Designing a minibinder for a Brachybacterium methyltransferase domain-containing protein

Target sequence: MDSDERYAIYGRPFGEQPNAFVQQVMDDDGFAEVLGSASRILCPGDGYGRNGLALAQRGHRVLGLDISATATRDARARAMETAADATFLTADLSGPPYPLAPDDVFDAVVSVWFRLPERSARKAWNRAAIGHLTSRGALVVVTGGKVTTIDAEIAEWGNGIAWEDHSTAEEIRLIGQLVDCPHA

Starting binder sequence: RIEELFEFVLEIMKKAGGKLSLEEAFNEFKKNHPDKFKEIMADLGDDEDDSSVIQKLQSTFQEKFQ

Modelled complex:
């Protein structure tokens, strides 16, 4: 069952609210510096847009990507209904070309339960996404402990990122901050 | 027992034709099958509340269908 068939059968299986950790990052004072205010945010694998739309409602400008046309159509309709500053594109991120213009720049990547099956594809996408972040860009990464480990996830994003682990028994939850090395 | 609950919730979601979220289907199961619901929740333990079980079901769904 591919992703598009899944959305056709189950609709919005997680409802309209963002992932709980994304909600926490947006709303808790302890995370206020991660996304800041009015940031440009890239959301790969955002499905029907529950995270991207919530981020847009907080004043961010969002680009959401998903391979399911059913999901992105739903996300676009909801963005129009709510006048959200969010664009949702149907895209297969398993290989280039990615739907990113060379001069697209983001303040953060919010990647929630997005996992390409091939490790080389995951590394290539992660590198491309990082290449579109500002030098102070942030990463919010949420995934499952049965599909990967914290160490493996961190390794697949590459070097030059300072990570904070906020994982629970149920979810891997990571905050990444790009770090500058002026003498490297 | 969590797998049994998951299958009940999935069937409710599927019969609803995509109109119910997983949380809504969980609440529908609780409402319409209270004795079976109580039996399953008792097997999961005294410190499992609805919200922690819903979170486990959501993670299971994402692992299975990501």

Every structure and binding effect described here is computed, and none is measured.

Round 1. The binder receives G to Y at position 18, Q to I at 58 and Q to F at 62. Its loop residue G18 forms a backbone hydrogen bond with target I9. In helix 4, Q58 and Q62 lie against target F14, and Q62 also hydrogen-bonds to target W113. This set is flagged as probably far looser than the parent sequence. No reliable complex emerges; the added bulk or the missing polar groups could be responsible.

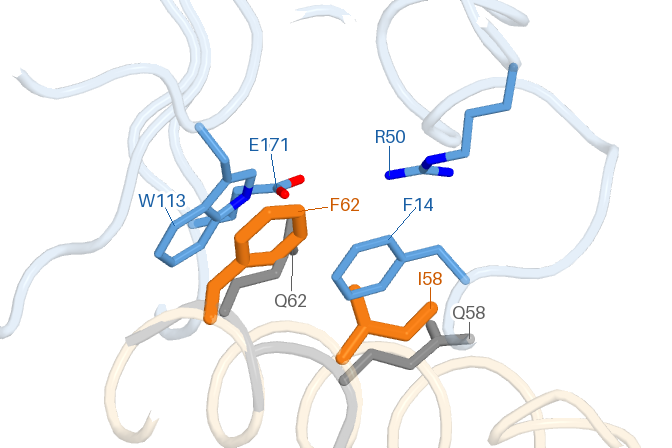
Binder Q to F at 62 and Q to I at 58 near target F14 and W113, with old side chains gray, new ones orange and target residues blue. The close-ups each come from a single predicted structure, whose polar contacts are dashed; the text follows the consensus of the predictions, so the two can differ.

Round 2. The replacements are S to N at position 21, S to A at 59 and K to E at 64. Binder S21 grazes the target loop from R12 to G15, S59 grazes target W113, E170 and E171, and K64 has no steady partner. Predicted binding moves neither up nor down, and the parent sequence stays. N21 rests on target P13 and G15, A59 meets target W113, and E64 forms a salt bridge with target R6. New contacts evidently do not guarantee a predicted gain.

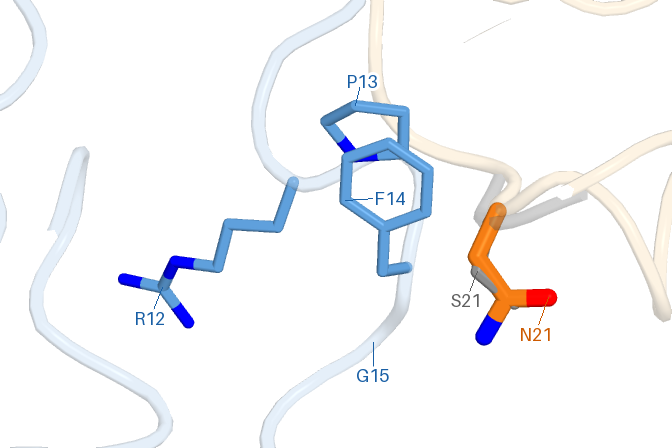
Binder S to N at 21 beside target R12, P13, F14 and G15.

Round 3. Next come L to N at position 10, S to D at 21, E to K at 63 and F to Y at 65. Binder L10 touches target Y10, S21 skims the target loop, E63 lies on target W113 and K146, and F65 contacts target R6. The variant is thought to be much less able to bind. N10 and Y65 both hydrogen-bond to target Y10, but K63 keeps only faint contact and binder Q66 leaves target R115. Repulsion between K63 and target K146 may contribute, as may the cost of burying polar groups.

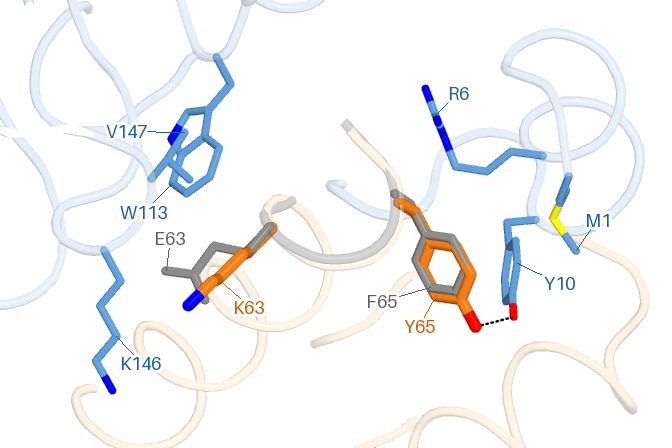
Binder F to Y at 65 and E to K at 63 near target R6, Y10, W113 and K146.

Round 4. Helix 4 takes S to H at position 59, F to R at 61, E to T at 63 and F to Q at 65. Binder F61 covers target Y10, P13 and F14, F65 meets target R6, and S59 and E63 border target W113. The combination is flagged as probably much looser than the parent sequence. The model cannot place it with confidence. Exchanging two aromatic rings for polar side chains plausibly strips away the packing that seats this helix.

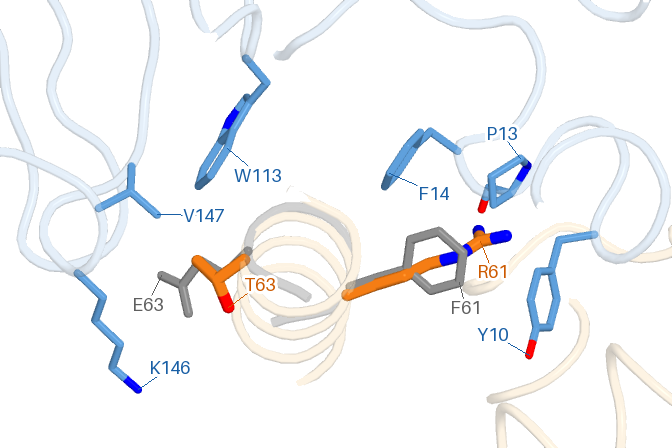
Binder F to R at 61 and E to T at 63, overlaid on the parent pose, near target Y10, P13, F14 and W113.

Round 5. The replacements are G to L at position 18, L to Y at 22, K to M at 56 and E to A at 63. Binder G18 and L22 form backbone hydrogen bonds with target I9 and P13, respectively, K56 touches target E170, and E63 touches target W113 and K146. Per the model, binding moves sharply downward, with no dependable pose. Glycine permits backbone angles that other residues resist, so replacing it may distort the loop.

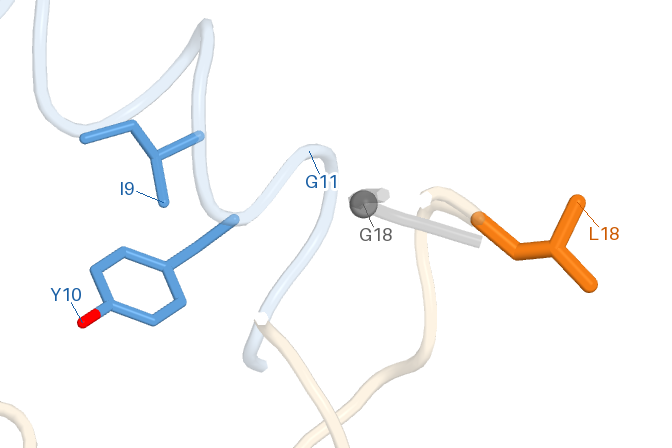
Binder G to L at 18, overlaid on the parent pose, beside target I9, Y10 and G11.

Round 6. This round combines L to Y at position 22, K to R at 56, E to R at 63 and F to P at 65. In that order, the old residues contact target P13, E170, W113 with K146, and R6. The variant is expected to be far less able to bind, and its placement is uncertain. Proline may disrupt the end of helix 4, while R63 would bring positive charge toward target K146.

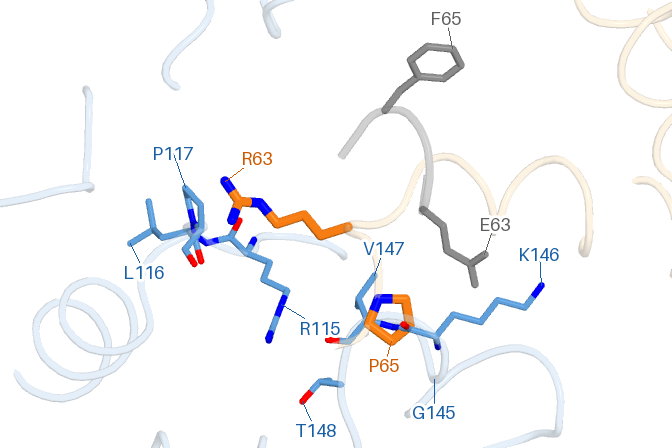
Binder E to R at 63 and F to P at 65, overlaid on the parent pose, near target R115, K146 and V147.

Round 7. The binder receives L to V at position 22, Q to R at 55 and Q to E at 66. L22 bonds to the backbone of target P13, Q55 touches target E170, and the terminal Q66 touches target R115. These replacements are flagged as probably looser than the parent sequence. V22 keeps its backbone bond, but R55 finds no steady partner, binder K56 loses target E170, and E66 shifts to target W113. Neither new charge pairs with the opposite charge nearby, and the lost contacts may explain the decline.

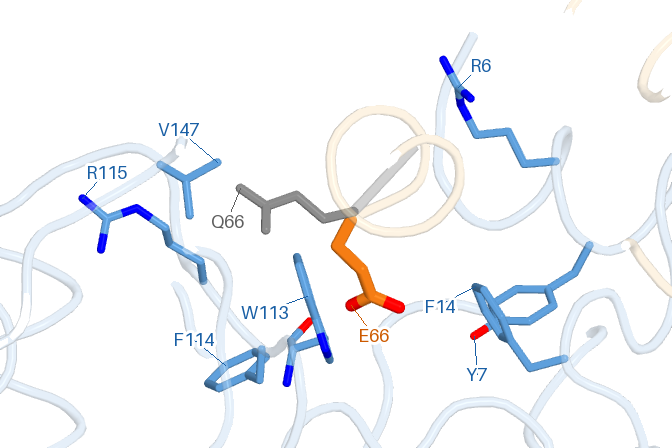
Binder Q to E at 66 near target W113, R115 and V147.

Round 8. Here we have G to S at position 18, K to R at 56 and E to N at 63. The old residues contact target I9, E170, and W113 with K146, respectively. Computed binding moves steeply downward. S18 hydrogen-bonds to the backbone of target A8 and I9, R56 stays on target E170, and N63 keeps only target W113. These contacts do not explain so large a drop, though a loop that needs glycine would fit rounds 1 and 5 too.

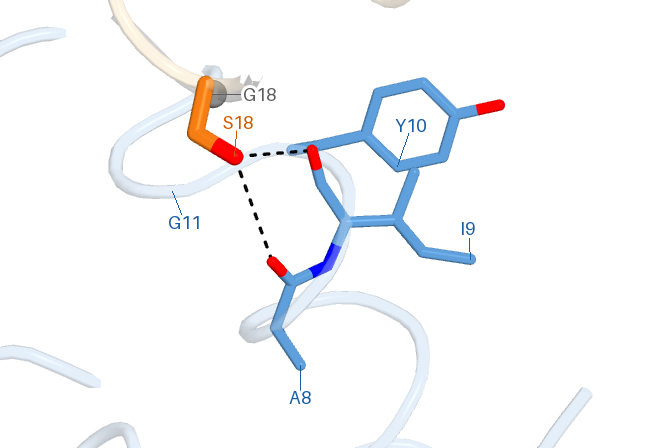
Binder G to S at 18 beside target A8, I9, Y10 and G11.

Round 9. The replacements are S to E at position 21, L to Y at 22, E to Y at 63 and F to L at 65. Binder S21 and L22 sit along the target's P13 loop, E63 meets target W113 and K146, and F65 meets target R6. The binder is thought to become much less able to bind. As in both earlier rounds containing Y22, no convincing complex forms. Tyrosine may be too large there, although it never appears alone.

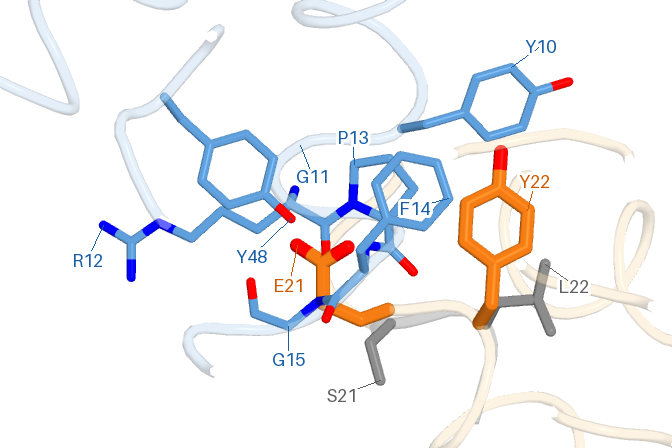
Binder S to E at 21 and L to Y at 22, overlaid on the parent pose, along target Y10 to G15.

Round 10. Helix 4 takes F to H at position 61, Q to W at 62 and F to E at 65. Binder F61 lies on target Y10, P13 and F14, Q62 on target F14 and W113, and F65 on target R6. The trio is flagged as probably far looser than the parent sequence, with no trustworthy pose. More polar residues at 61 and 65 likely pack poorly, and tryptophan may crowd the target's rings.

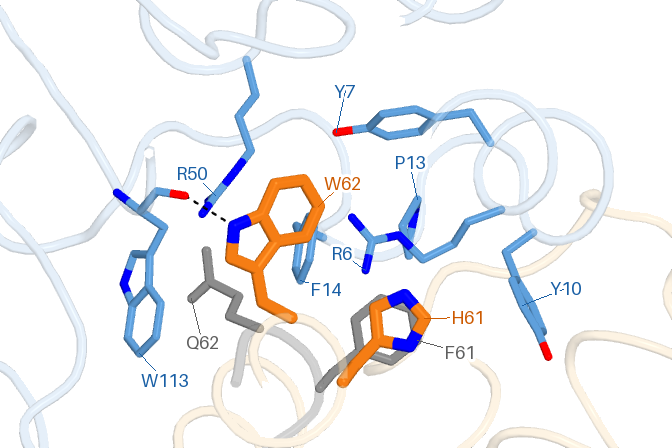
Binder Q to W at 62 and F to H at 61 among target Y10, P13, F14 and W113.

Round 11. This round makes L to F at position 10, K to S at 14 and Q to F at 62. In helix 1, L10 rests on target Y10 and K14 brushes target I9 and Y10; Q62 contacts target F14 and W113. Per the model, binding falls a long way, and no pose is secure. F62 recurs from round 1, suggesting that an aromatic patch need not welcome another ring.

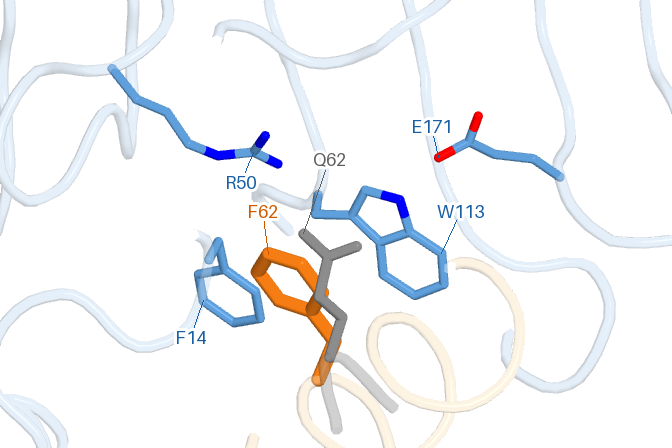
Binder Q to F at 62 near target F14, R50, W113 and E171.

Round 12. The replacements are S to G at position 59, E to D at 63 and F to Y at 65. Binder S59 lightly touches target W113, E170 and E171, E63 meets target W113 and K146, and F65 meets target R6. The variant is predicted to be less able to bind. D63 and Y65 keep the old partners, but binder K56 loses target E170. Glycine and aspartate are poor helix formers, so helix 4 may be less stable.

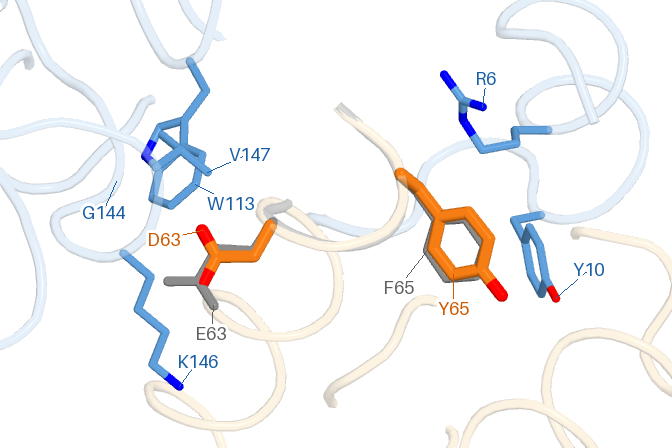
Binder E to D at 63 and F to Y at 65 near target R6, Y10, W113 and K146.

Round 13. The binder receives S to N at position 21, Q to E at 58, K to E at 64 and Q to L at 66. S21 grazes the target's P13 loop, Q58 touches target F14, K64 has no lasting contact, and Q66 touches target R115. This set is flagged as probably tighter, and it becomes the parent sequence. N21 settles on target P13 and G15, E58 keeps target F14, and L66 spans target W113 and R115. E64 has no steady partner, and binder Q62 loses its hydrogen bond. Since N21 and E64 also appear in the neutral round 2, the difference may lie with E58, L66 or retaining S59.

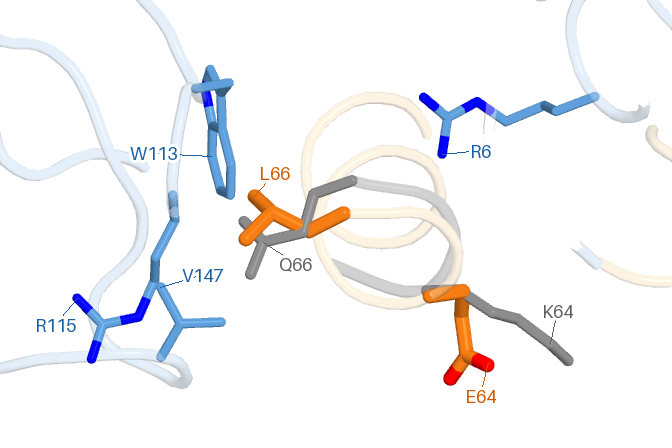
Binder Q to L at 66 and K to E at 64 near target R6, W113, R115 and V147.

Round 14. Next come M to N at position 13, L to K at 22, Q to H at 62 and E to H at 63. Binder M13 lies on target Y10 and P13, L22 bonds to target P13, Q62 meets target F14 and W113, and E63 meets target W113 and K146. Modelled binding moves far downward, without a reliable pose. Polar residues at 13 and 22 may weaken both the interface and the binder's own packing.

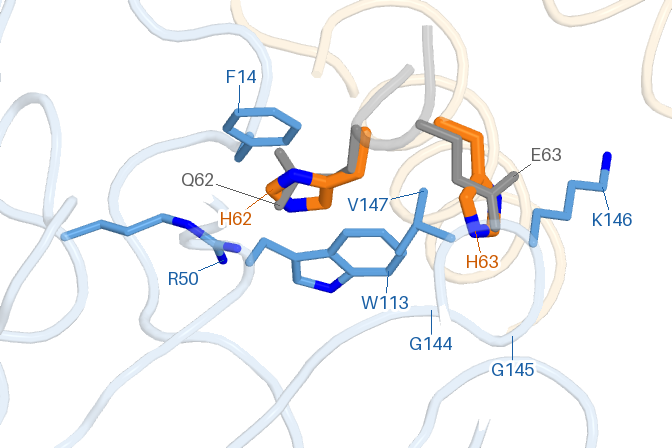
Binder E to H at 63 and Q to H at 62 near target F14, W113 and K146.

Round 15. The replacements are L to Y at position 20, N to Y at 21, F to R at 65 and L to I at 66. Binder L20 skims target Y10, N21 touches target P13 and G15, F65 touches target M1 and R6, and L66 covers target W113 and R115. The variant is thought to be much less able to bind. Y21 gains a hydrogen bond to target E16, but R65 makes only glancing contacts and I66 moves to target M1. Target R6 and R115 may repel the new arginine, displacing the binder's tail.

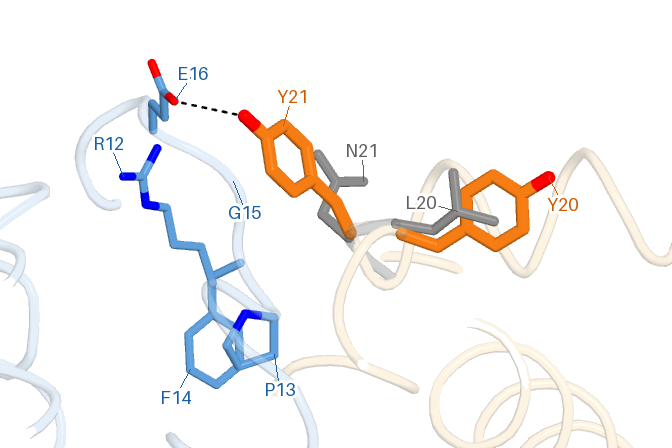
Binder N to Y at 21 and L to Y at 20 beside target R12 to E16.

Round 16. This round makes F to L at position 6, E to L at 63 and L to Q at 66. Binder F6 has no steady target contact, E63 lies on target W113 and K146, and L66 on target W113 and R115. The combination is flagged as probably tighter and is carried forward as the parent sequence. L63 packs against target W113 and V147, Q66 returns to target R115, and binder E64 forms a salt bridge with target R6. Binder S59 and F65 lose hydrogen bonds to target E170 and R6. Leucine plausibly suits this nonpolar patch, though L6, still away from the target, could act through the fold.

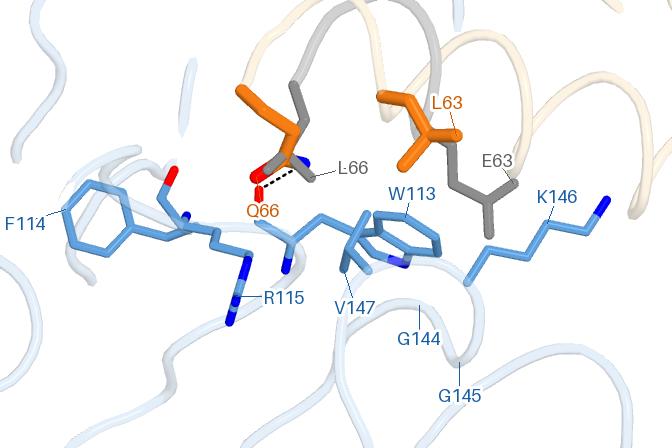
Binder E to L at 63 and L to Q at 66 near target W113, R115 and V147.

Round 17. The binder receives L to A at position 10, L to Q at 22 and E to P at 64. L10 rests on target Y10, L22 bonds to target P13, and E64 pairs with target R6. Per the model, binding drops steeply, and no credible complex remains. Proline cannot form the salt bridge and likely strains the helix, while alanine offers target Y10 little surface.

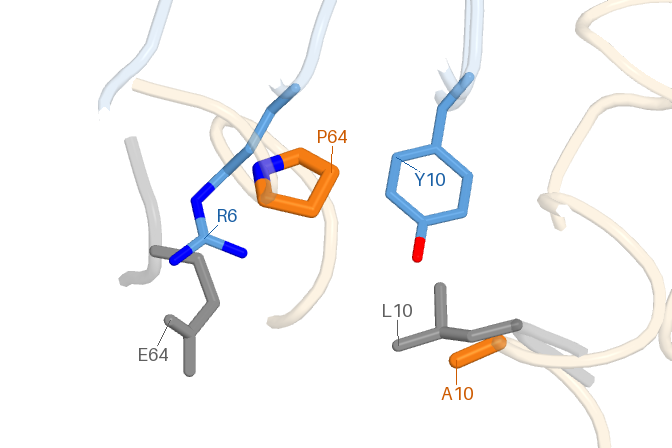
Binder E to P at 64 and L to A at 10, overlaid on the parent pose, beside target R6 and Y10.

Round 18. The replacements are K to L at position 56, Q to M at 62 and F to Y at 65. Binder K56 touches target E170, Q62 meets target F14 and W113, and F65 nestles among target S3, R6, Y7 and F14. The variant is expected to be far less able to bind. M62 keeps both partners, but L56 leaves target E170 and Y65 retains only target R6. The added hydroxyl may fit poorly, consistent with the predicted losses in rounds 3 and 12.

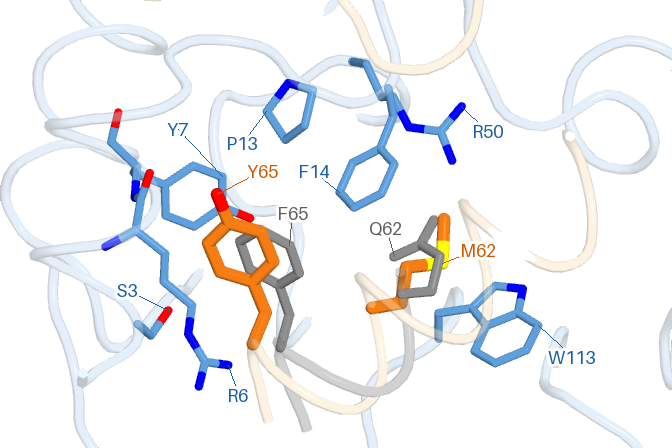
Binder F to Y at 65 and Q to M at 62 among target S3, R6, Y7, F14 and W113.

The best design comes from round 16 and is predicted to bind far better than the start, in a confidently modelled complex. It carries F to L at position 6, S to N at 21, Q to E at 58, E to L at 63 and K to E at 64.

Final binder sequence: RIEELLEFVLEIMKKAGGKLNLEEAFNEFKKNHPDKFKEIMADLGDDEDDSSVIQKLESTFQLEFQ

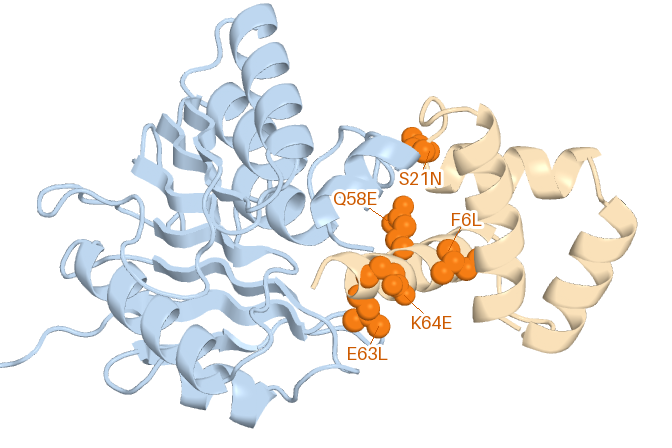
The final complex, with the target pale blue, the binder pale orange and side chains that differ from the start as orange spheres.

No replacement is tested alone, so the preferences at individual positions are inferences. The predictions favor nonpolar cover for target Y10, P13 and F14, supplied by binder L10, M13 and F61, with F65 against target S3, R6, Y7 and F14. They favor glutamine at binder position 62, between target F14 and W113, and leucine at 63, against target W113 and V147. Binder G18 and L22 hold the backbone bonds to target I9 and P13, with N21 alongside. Around the edge, the favored design places E64 by target R6, K56 by target E170, E58 by target F14 and Q66 by target R115.

The predictions disfavor variants that replace G18, L22 or either interface phenylalanine, put a ring at 62, bring positive charge to 63 or 65, or introduce proline or glycine into helix 4. Extra hydrogen bonds alone do not appear to make up for disturbed packing.